# A nanobody against a Marinilactibacillus phosphoribosyltransferase domain-containing protein

The starting design is a nanobody modelled against helices and adjoining loops of its target, a phosphoribosyltransferase domain-containing protein from Marinilactibacillus. All structures and effects on binding here are computed predictions, not measurements.

Target sequence: MNKCVWCKREIITNFSISQLLTFTKIEPRVVCGTCALKFDTIKLDLCCPKCHRKQLDKSICQDCMNWQKIYPDYPFSHYALYSYDEFGKEWMERFKFTGDIRVAKMVADSLAKVISGYKAIDMIIPIPISKKSFARRGFNQTEILLKTAGVSFIQVLENKSIESNQASKNRRERLETVQPFSIKKEMKPKLCNKNVMIIDDVYTTGRTILFAVECVLAAGARNVKTLSLFR

Starting design: QVQLVESGGGLVQPGGSLRLSCAASGRTSSSSFINWVRQPPGKGLEWVSGIFSHSGTKTYADSVEGRFTIIRDNDKKMVYLQMTSLKTEDTAVYYCAKGYNGGNIGTLTYEGQGTQVTVSS

Folding the sequences together gives this model.
Amino acid sequence: MNKCVWCKREIITNFSISQLLTFTKIEPRVVCGTCALKFDTIKLDLCCPKCHRKQLDKSICQDCMNWQKIYPDYPFSHYALYSYDEFGKEWMERFKFTGDIRVAKMVADSLAKVISGYKAIDMIIPIPISKKSFARRGFNQTEILLKTAGVSFIQVLENKSIESNQASKNRRERLETVQPFSIKKEMKPKLCNKNVMIIDDVYTTGRTILFAVECVLAAGARNVKTLSLFR
Amino acid sequence: QVQLVESGGGLVQPGGSLRLSCAASGRTSSSSFINWVRQPPGKGLEWVSGIFSHSGTKTYADSVEGRFTIIRDNDKKMVYLQMTSLKTEDTAVYYCAKGYNGGNIGTLTYEGQGTQVTVSS
Repeated sequence: MNKCVWCKREIITNFSISQLLTFTKIEPRVVCGTCALKFDTIKLDLCCPKCHRKQLDKSICQDCMNWQKIYPDYPFSHYALYSYDEFGKEWMERFKFTGDIRVAKMVADSLAKVISGYKAIDMIIPIPISKKSFARRGFNQTEILLKTAGVSFIQVLENKSIESNQASKNRRERLETVQPFSIKKEMKPKLCNKNVMIIDDVYTTGRTILFAVECVLAAGARNVKTLSLFR
Repeated sequence: QVQLVESGGGLVQPGGSLRLSCAASGRTSSSSFINWVRQPPGKGLEWVSGIFSHSGTKTYADSVEGRFTIIRDNDKKMVYLQMTSLKTEDTAVYYCAKGYNGGNIGTLTYEGQGTQVTVSS
């Protein structure tokens, strides 16, 4: 019997006689309909067109207007699947802190479908995890999402930031955070003139993704798209 | 409108040093990625180096890495190219250019006359 990876309740599966007689590959469901509906899908008419911030119209949000002042020549475009609401935060806590990586299956098909809708992507690049976060968590959450979705990726970025030495907590220094990423030396030639997609789990202010975009553009990528699970 | 004006070129011996300047005329620190490109005699443009004005993120072509340093001064609205260990193949007209893609020279825009660098004995 199949149980929902989230609520652990049994999933009732009804197979038609035609499905059984046609030898069609039957994949077991791993998420019940109730839990699948808990994700708040972002509607394209009710979000910021630049970052998918959920809102009542299609206006450019204040965060994106501020980023446009900093990157006036960059045509920034970010796609997010779901609103980062209370369920999204609960899901992320279970995925990251509890380490229940099986819950990635709840979003894997949707993630793969969205990615497959992009034309001419040469490389898919996950945001790298910091050494501190890896020591605590034991895995890169974005890589697990991509693996579970059956999406090929290549790790191009390194996280070079030295964590925890923000003891002198300068608010100004935190707002002007230095570039935390670098390109792996051997990967730089492979980025030249490539169409690239950078993927993260959550987009909050956009700072992390935009720093990664800087690295990839500086290495010579032709076009950079960005995608996250939550916004 | 923002114009980028190059200066600092000259004649220098192999192994020498030179510092090129890129001045932004008008009121801009708004260009996100400032680049140096060069055109050797009888050849096409090639990208040399770039810097993001906001973050200071730098990148270099393999042929100049370790020898050239790109430097920003946002207060003076200047970008510099500090060249050391110059070689005869560095002889070119150098331009500064706006854009966001260091590896795709066709996306960069430049309007200045450039500055000539000649490396010879």

Residues are numbered sequentially along each chain, without an antibody numbering scheme. Binder S32 and H54 rest against target Y71 and I70, respectively. Binder F52, S55, T57 and T59 follow the target helix bearing F211, E214 and A218, while binder Y100 lies between target L217 and the loop around Y74. Each variant is made from, and compared with, the incumbent: the best design so far.

## Beside target L217

Problem: What does the binder substitution G102V do?

Solution: G102V is expected to give a stronger binder, and this variant becomes the incumbent. Glycine's backbone hydrogen bond to target L217 gives way to glancing valine contacts with L217, A218 and G220. Binder F52 trades target A218 for Y71, binder Y100 gains a hydrogen bond to the backbone of target P72, and binder N101 loses its bond to target A221. The benefit may come from this resettling more than from valine's own contacts.

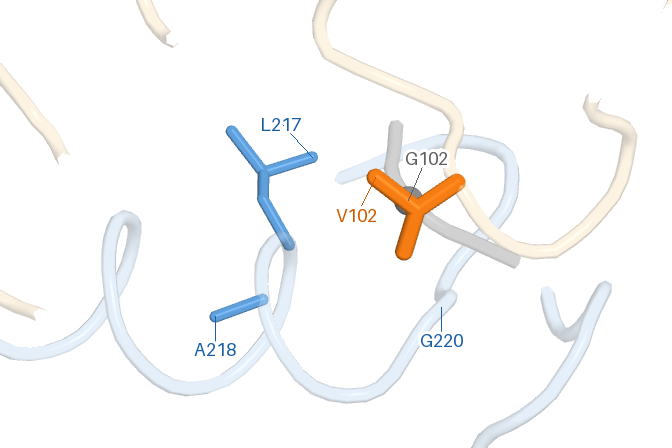
G102V is shown with the old side chain in gray, the new one in orange, and target L217, A218 and G220 in blue. Each close-up shows one of several predicted models, with close polar atoms joined by dashes; a bond that most other predictions lack is treated as absent in the text.

Problem: How does the binder respond to Y100K?

Solution: With Y100K, it is expected to be a much weaker binder. Tyrosine lies against target Y74 and L217 and hydrogen-bonds to the P72 backbone, whereas the lysine variant cannot be placed reliably. A flexible, charged chain probably makes a poor substitute for a ring on this largely nonpolar patch.

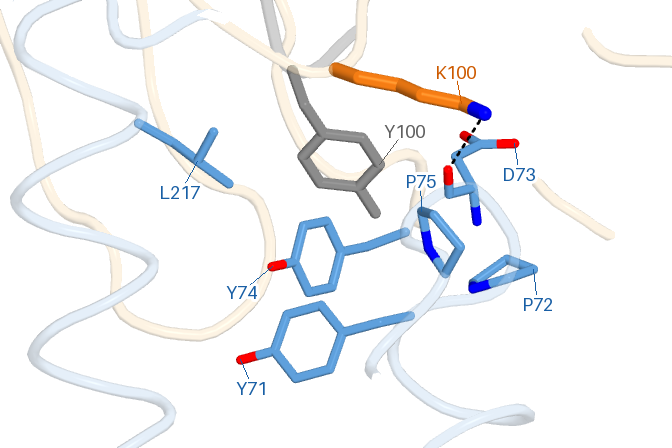
Y100K is shown with target Y71, P72, D73, Y74, P75 and L217.

## Around target I70, Y71 and P72

Problem: What follows from S31Y in the binder?

Solution: A much weaker binder is expected from S31Y. Serine only grazes target P72, and with tyrosine the complex has no dependable predicted arrangement. There may be too little room for a large ring.

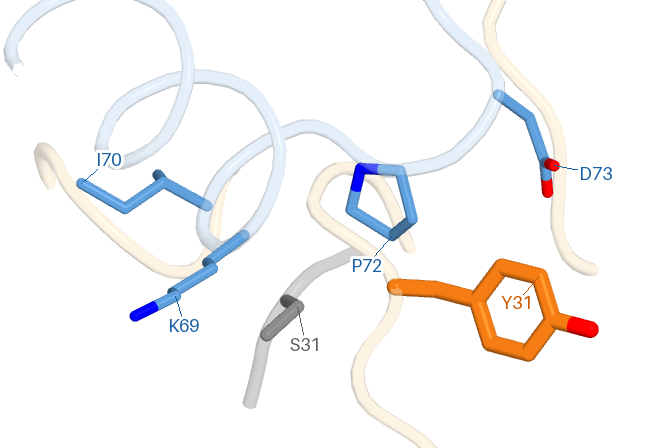
S31Y is laid onto the incumbent's pose beside target K69, I70, P72 and D73.

Problem: What happens when F52Y adds a hydroxyl to the binder?

Solution: The F52Y variant is expected to be a far weaker binder. Phenylalanine nestles against target Y71 and E214, while the variant's placement is uncertain. The hydroxyl may crowd this spot or be buried without a hydrogen-bond partner.

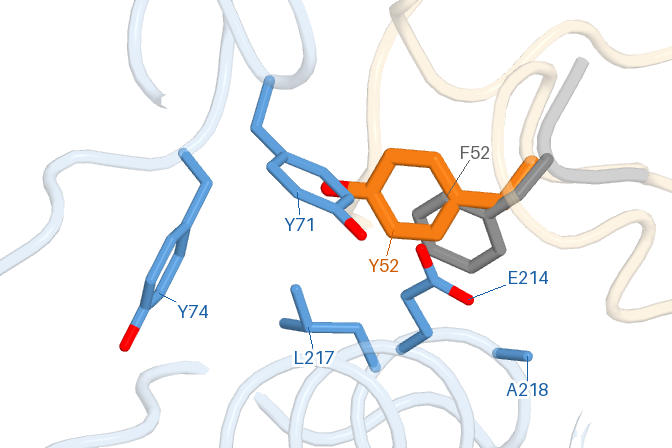
F52Y appears among target Y71, Y74, E214, L217 and A218.

Problem: How does the binder fare with S31N?

Solution: S31N is expected to make it a weaker binder. Serine's faint contact with target P72 disappears, and asparagine finds no lasting partner. Binder T59 gains a hydrogen bond to the backbone of target A218 and binder N101 meets target R222, but binder T57 loses its packing against target Q179. These mixed changes do not clearly explain the decline.

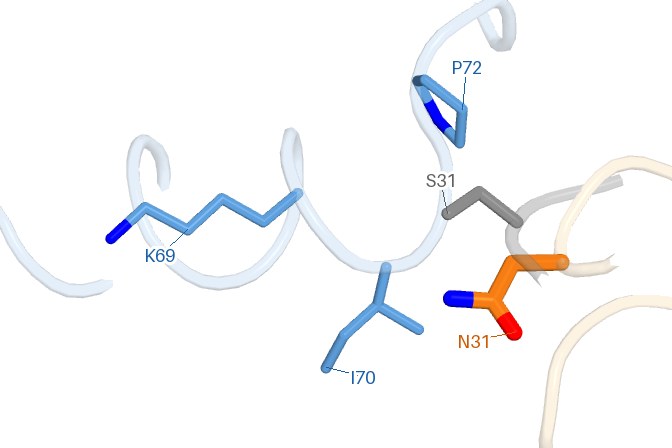
S31N is drawn beside target K69, I70 and P72.

Problem: What does removing that side chain, with S31G, do?

Solution: S31G is expected to yield a stronger binder and joins G102V in the incumbent. Glycine also gives up the brush with target P72, and binder T59 again gains the bond to target A218. Since S31N shares that bond, it cannot alone explain the gain. The order of glycine, serine, asparagine and tyrosine suggests that small size or backbone freedom matters here.

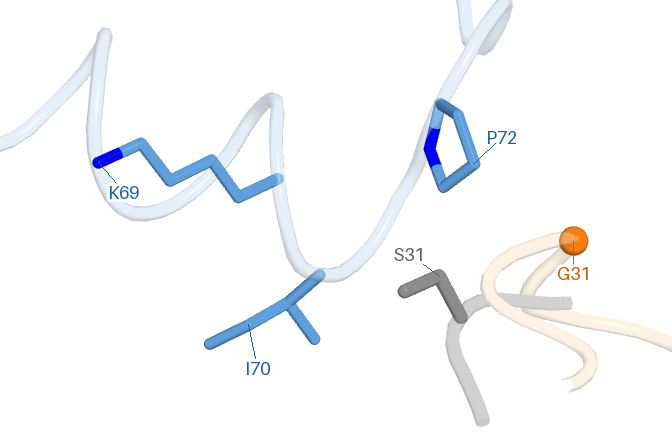
S31G is drawn beside target K69, I70 and P72.

## Along the target helix from F211 to A218

Problem: What is the effect of T57H in the binder?

Solution: A weaker binder is expected with T57H. Threonine hydrogen-bonds to target Q179 and E214, while histidine merely leans on Q179. Binder T59 also loses its bonds to target K188 and A218, and binder F52 loses contact with target L217. A short hydroxyl side chain seems to fit this polar spot, where a ring may displace its neighbours.

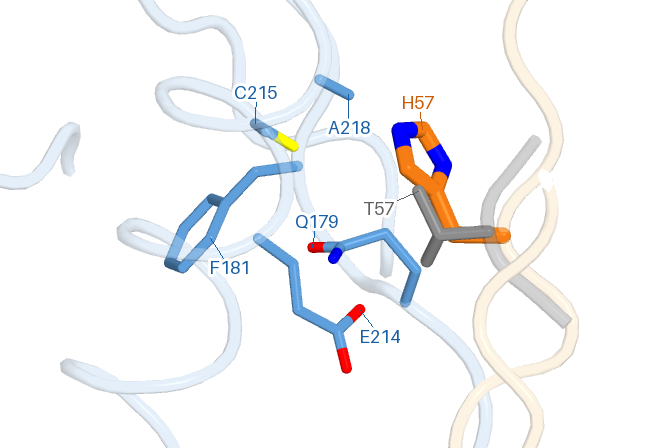
T57H is shown with target Q179, F181, E214, C215 and A218.

Problem: How does the binder variant Y100L compare with the incumbent?

Solution: Y100L is expected to be a weaker binder. Leucine keeps tyrosine's contacts with target Y74 and L217 and adds D73, but loses Y71 and the hydrogen bond to the P72 backbone. Retained nonpolar contact may explain why leucine costs less than lysine.

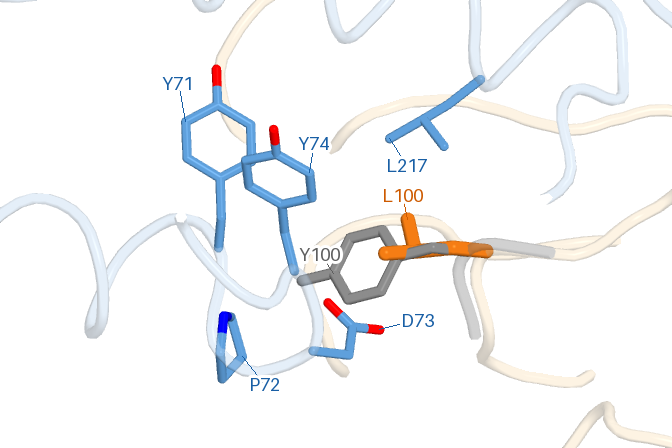
Y100L appears with target Y71, P72, D73, Y74 and L217.

Problem: What comes of the binder substitution H54F?

Solution: H54F is expected to produce a much weaker binder. Histidine rests on target I70, whereas phenylalanine reaches W67, Y71, R207, L210, F211 and E214. Meanwhile, hydrogen bonds vanish between binder T57 and target E214, and from binder T59 and Y60 to target K188. The ring's broader contact may pull the binder away from its polar anchors.

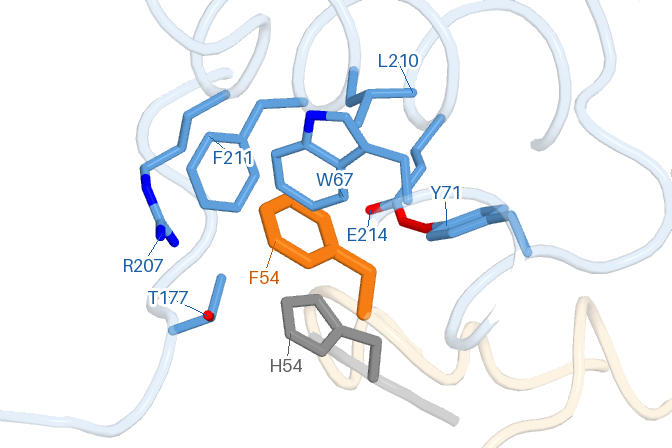
H54F is shown among target W67, Y71, R207, L210, F211 and E214.

## At the target loop from Y71 to Y74

Problem: What does Y100H, an exchange of rings, do to the binder?

Solution: With Y100H, a far weaker binder is expected. Tyrosine touches target Y71, Y74 and L217 and bonds to the P72 backbone, but the histidine variant settles into no trustworthy position. Being shorter than tyrosine and more polar than leucine, histidine may supply neither the reach nor the nonpolar surface.

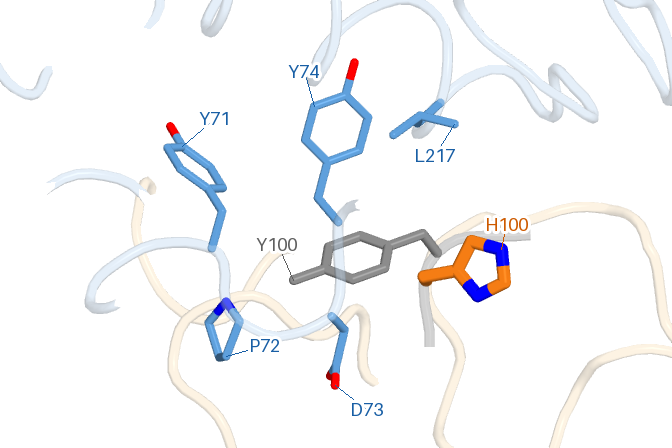
Y100H appears with target Y71, P72, D73, Y74 and L217.

Problem: How does S32Y affect the binder?

Solution: The S32Y variant is expected to be a much weaker binder. Serine sits against target Y71, and with tyrosine the modelled complex is too uncertain to assign contacts. The ring probably obstructs a close approach.

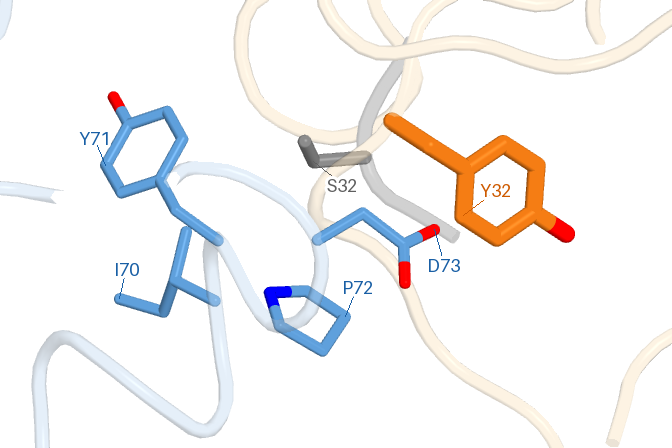
S32Y is drawn with target I70, Y71, P72 and D73.

Problem: What about S32K at the same position?

Solution: S32K is also expected to give a much weaker binder. Serine's contact with target Y71 is lost, and lysine only skims I70 and P72. As both a neutral ring and a charged chain fare badly, size is the likely common cause.

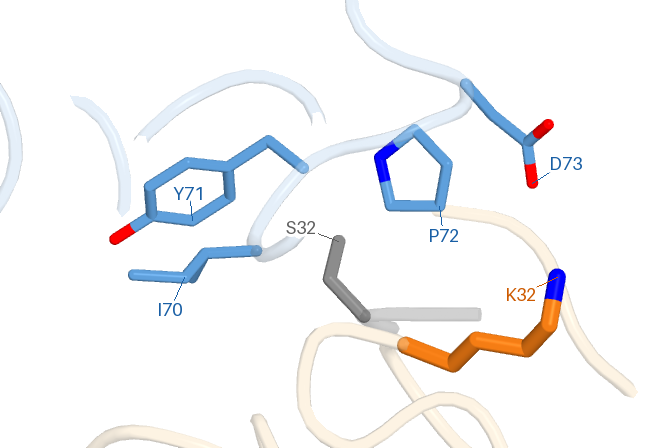
S32K is drawn with target I70, Y71, P72 and D73.

Problem: And what about S32G?

Solution: A stronger binder is expected from S32G, which is carried into the incumbent. Serine's contact with target Y71 is replaced by a hydrogen bond between the backbones of binder G32 and target I70. Losing the side chain plausibly lets the chains draw closer, consistent with the penalties for tyrosine and lysine.

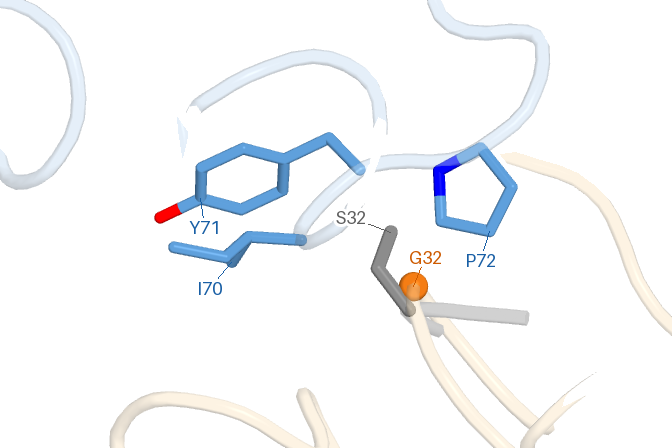
S32G is drawn with target I70, Y71 and P72.

## Near target K188

Problem: What does T59N change for the binder?

Solution: T59N is expected to leave binding about as strong as before, so the incumbent keeps threonine. Both residues hydrogen-bond to target K188 and the A218 backbone, and both lie against A218. Binder T57 gains packing against target E214 and C215 without evident benefit. Either small polar side chain appears able to do this job.

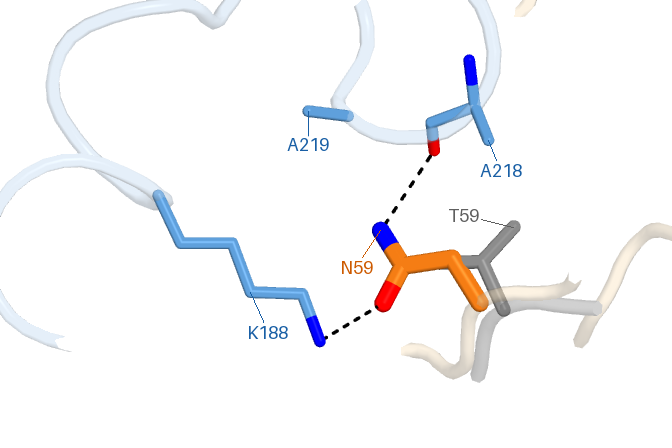
T59N is shown with target K188, A218 and A219.

## The whole interface

The best design combines S31G, S32G and G102V. It is expected to be a far stronger binder than the starting design, and its interface is predicted with confidence.

Final design: QVQLVESGGGLVQPGGSLRLSCAASGRTSSGGFINWVRQPPGKGLEWVSGIFSHSGTKTYADSVEGRFTIIRDNDKKMVYLQMTSLKTEDTAVYYCAKGYNVGNIGTLTYEGQGTQVTVSS

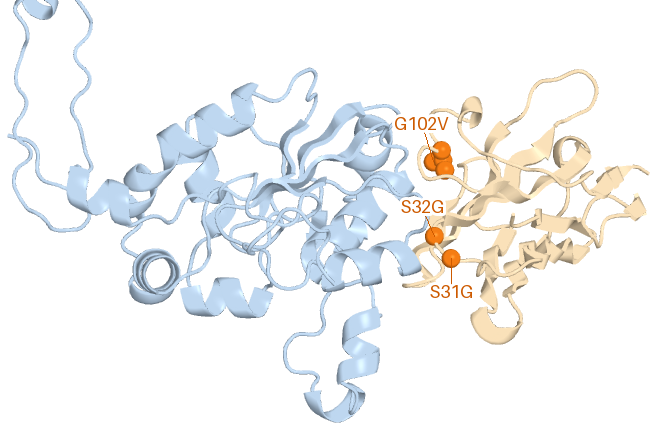
The final complex has the target in pale blue, the binder in pale orange, and the side chains that differ from the start as orange spheres.

The predictions favor glycine at binder positions 31 and 32, beside target I70 to P72, and valine over glycine at 102. They favor F52 and Y100 as the binder's aromatic contacts with target Y71 and L217, with Y100 also reaching Y74 and the P72 backbone. The polar side of the interface rests on binder S55 and T57 bonding to target E214, T57 also to Q179, and binder T59 and the Y60 backbone to target K188. Asparagine serves about as well at 59.

On the binder, the predictions argue against larger side chains at 31 or 32, an added hydroxyl at 52, histidine at 57, and leucine or especially lysine or histidine at 100. They also favor keeping histidine at 54, where phenylalanine touches more of the target but comes with the loss of hydrogen bonds elsewhere.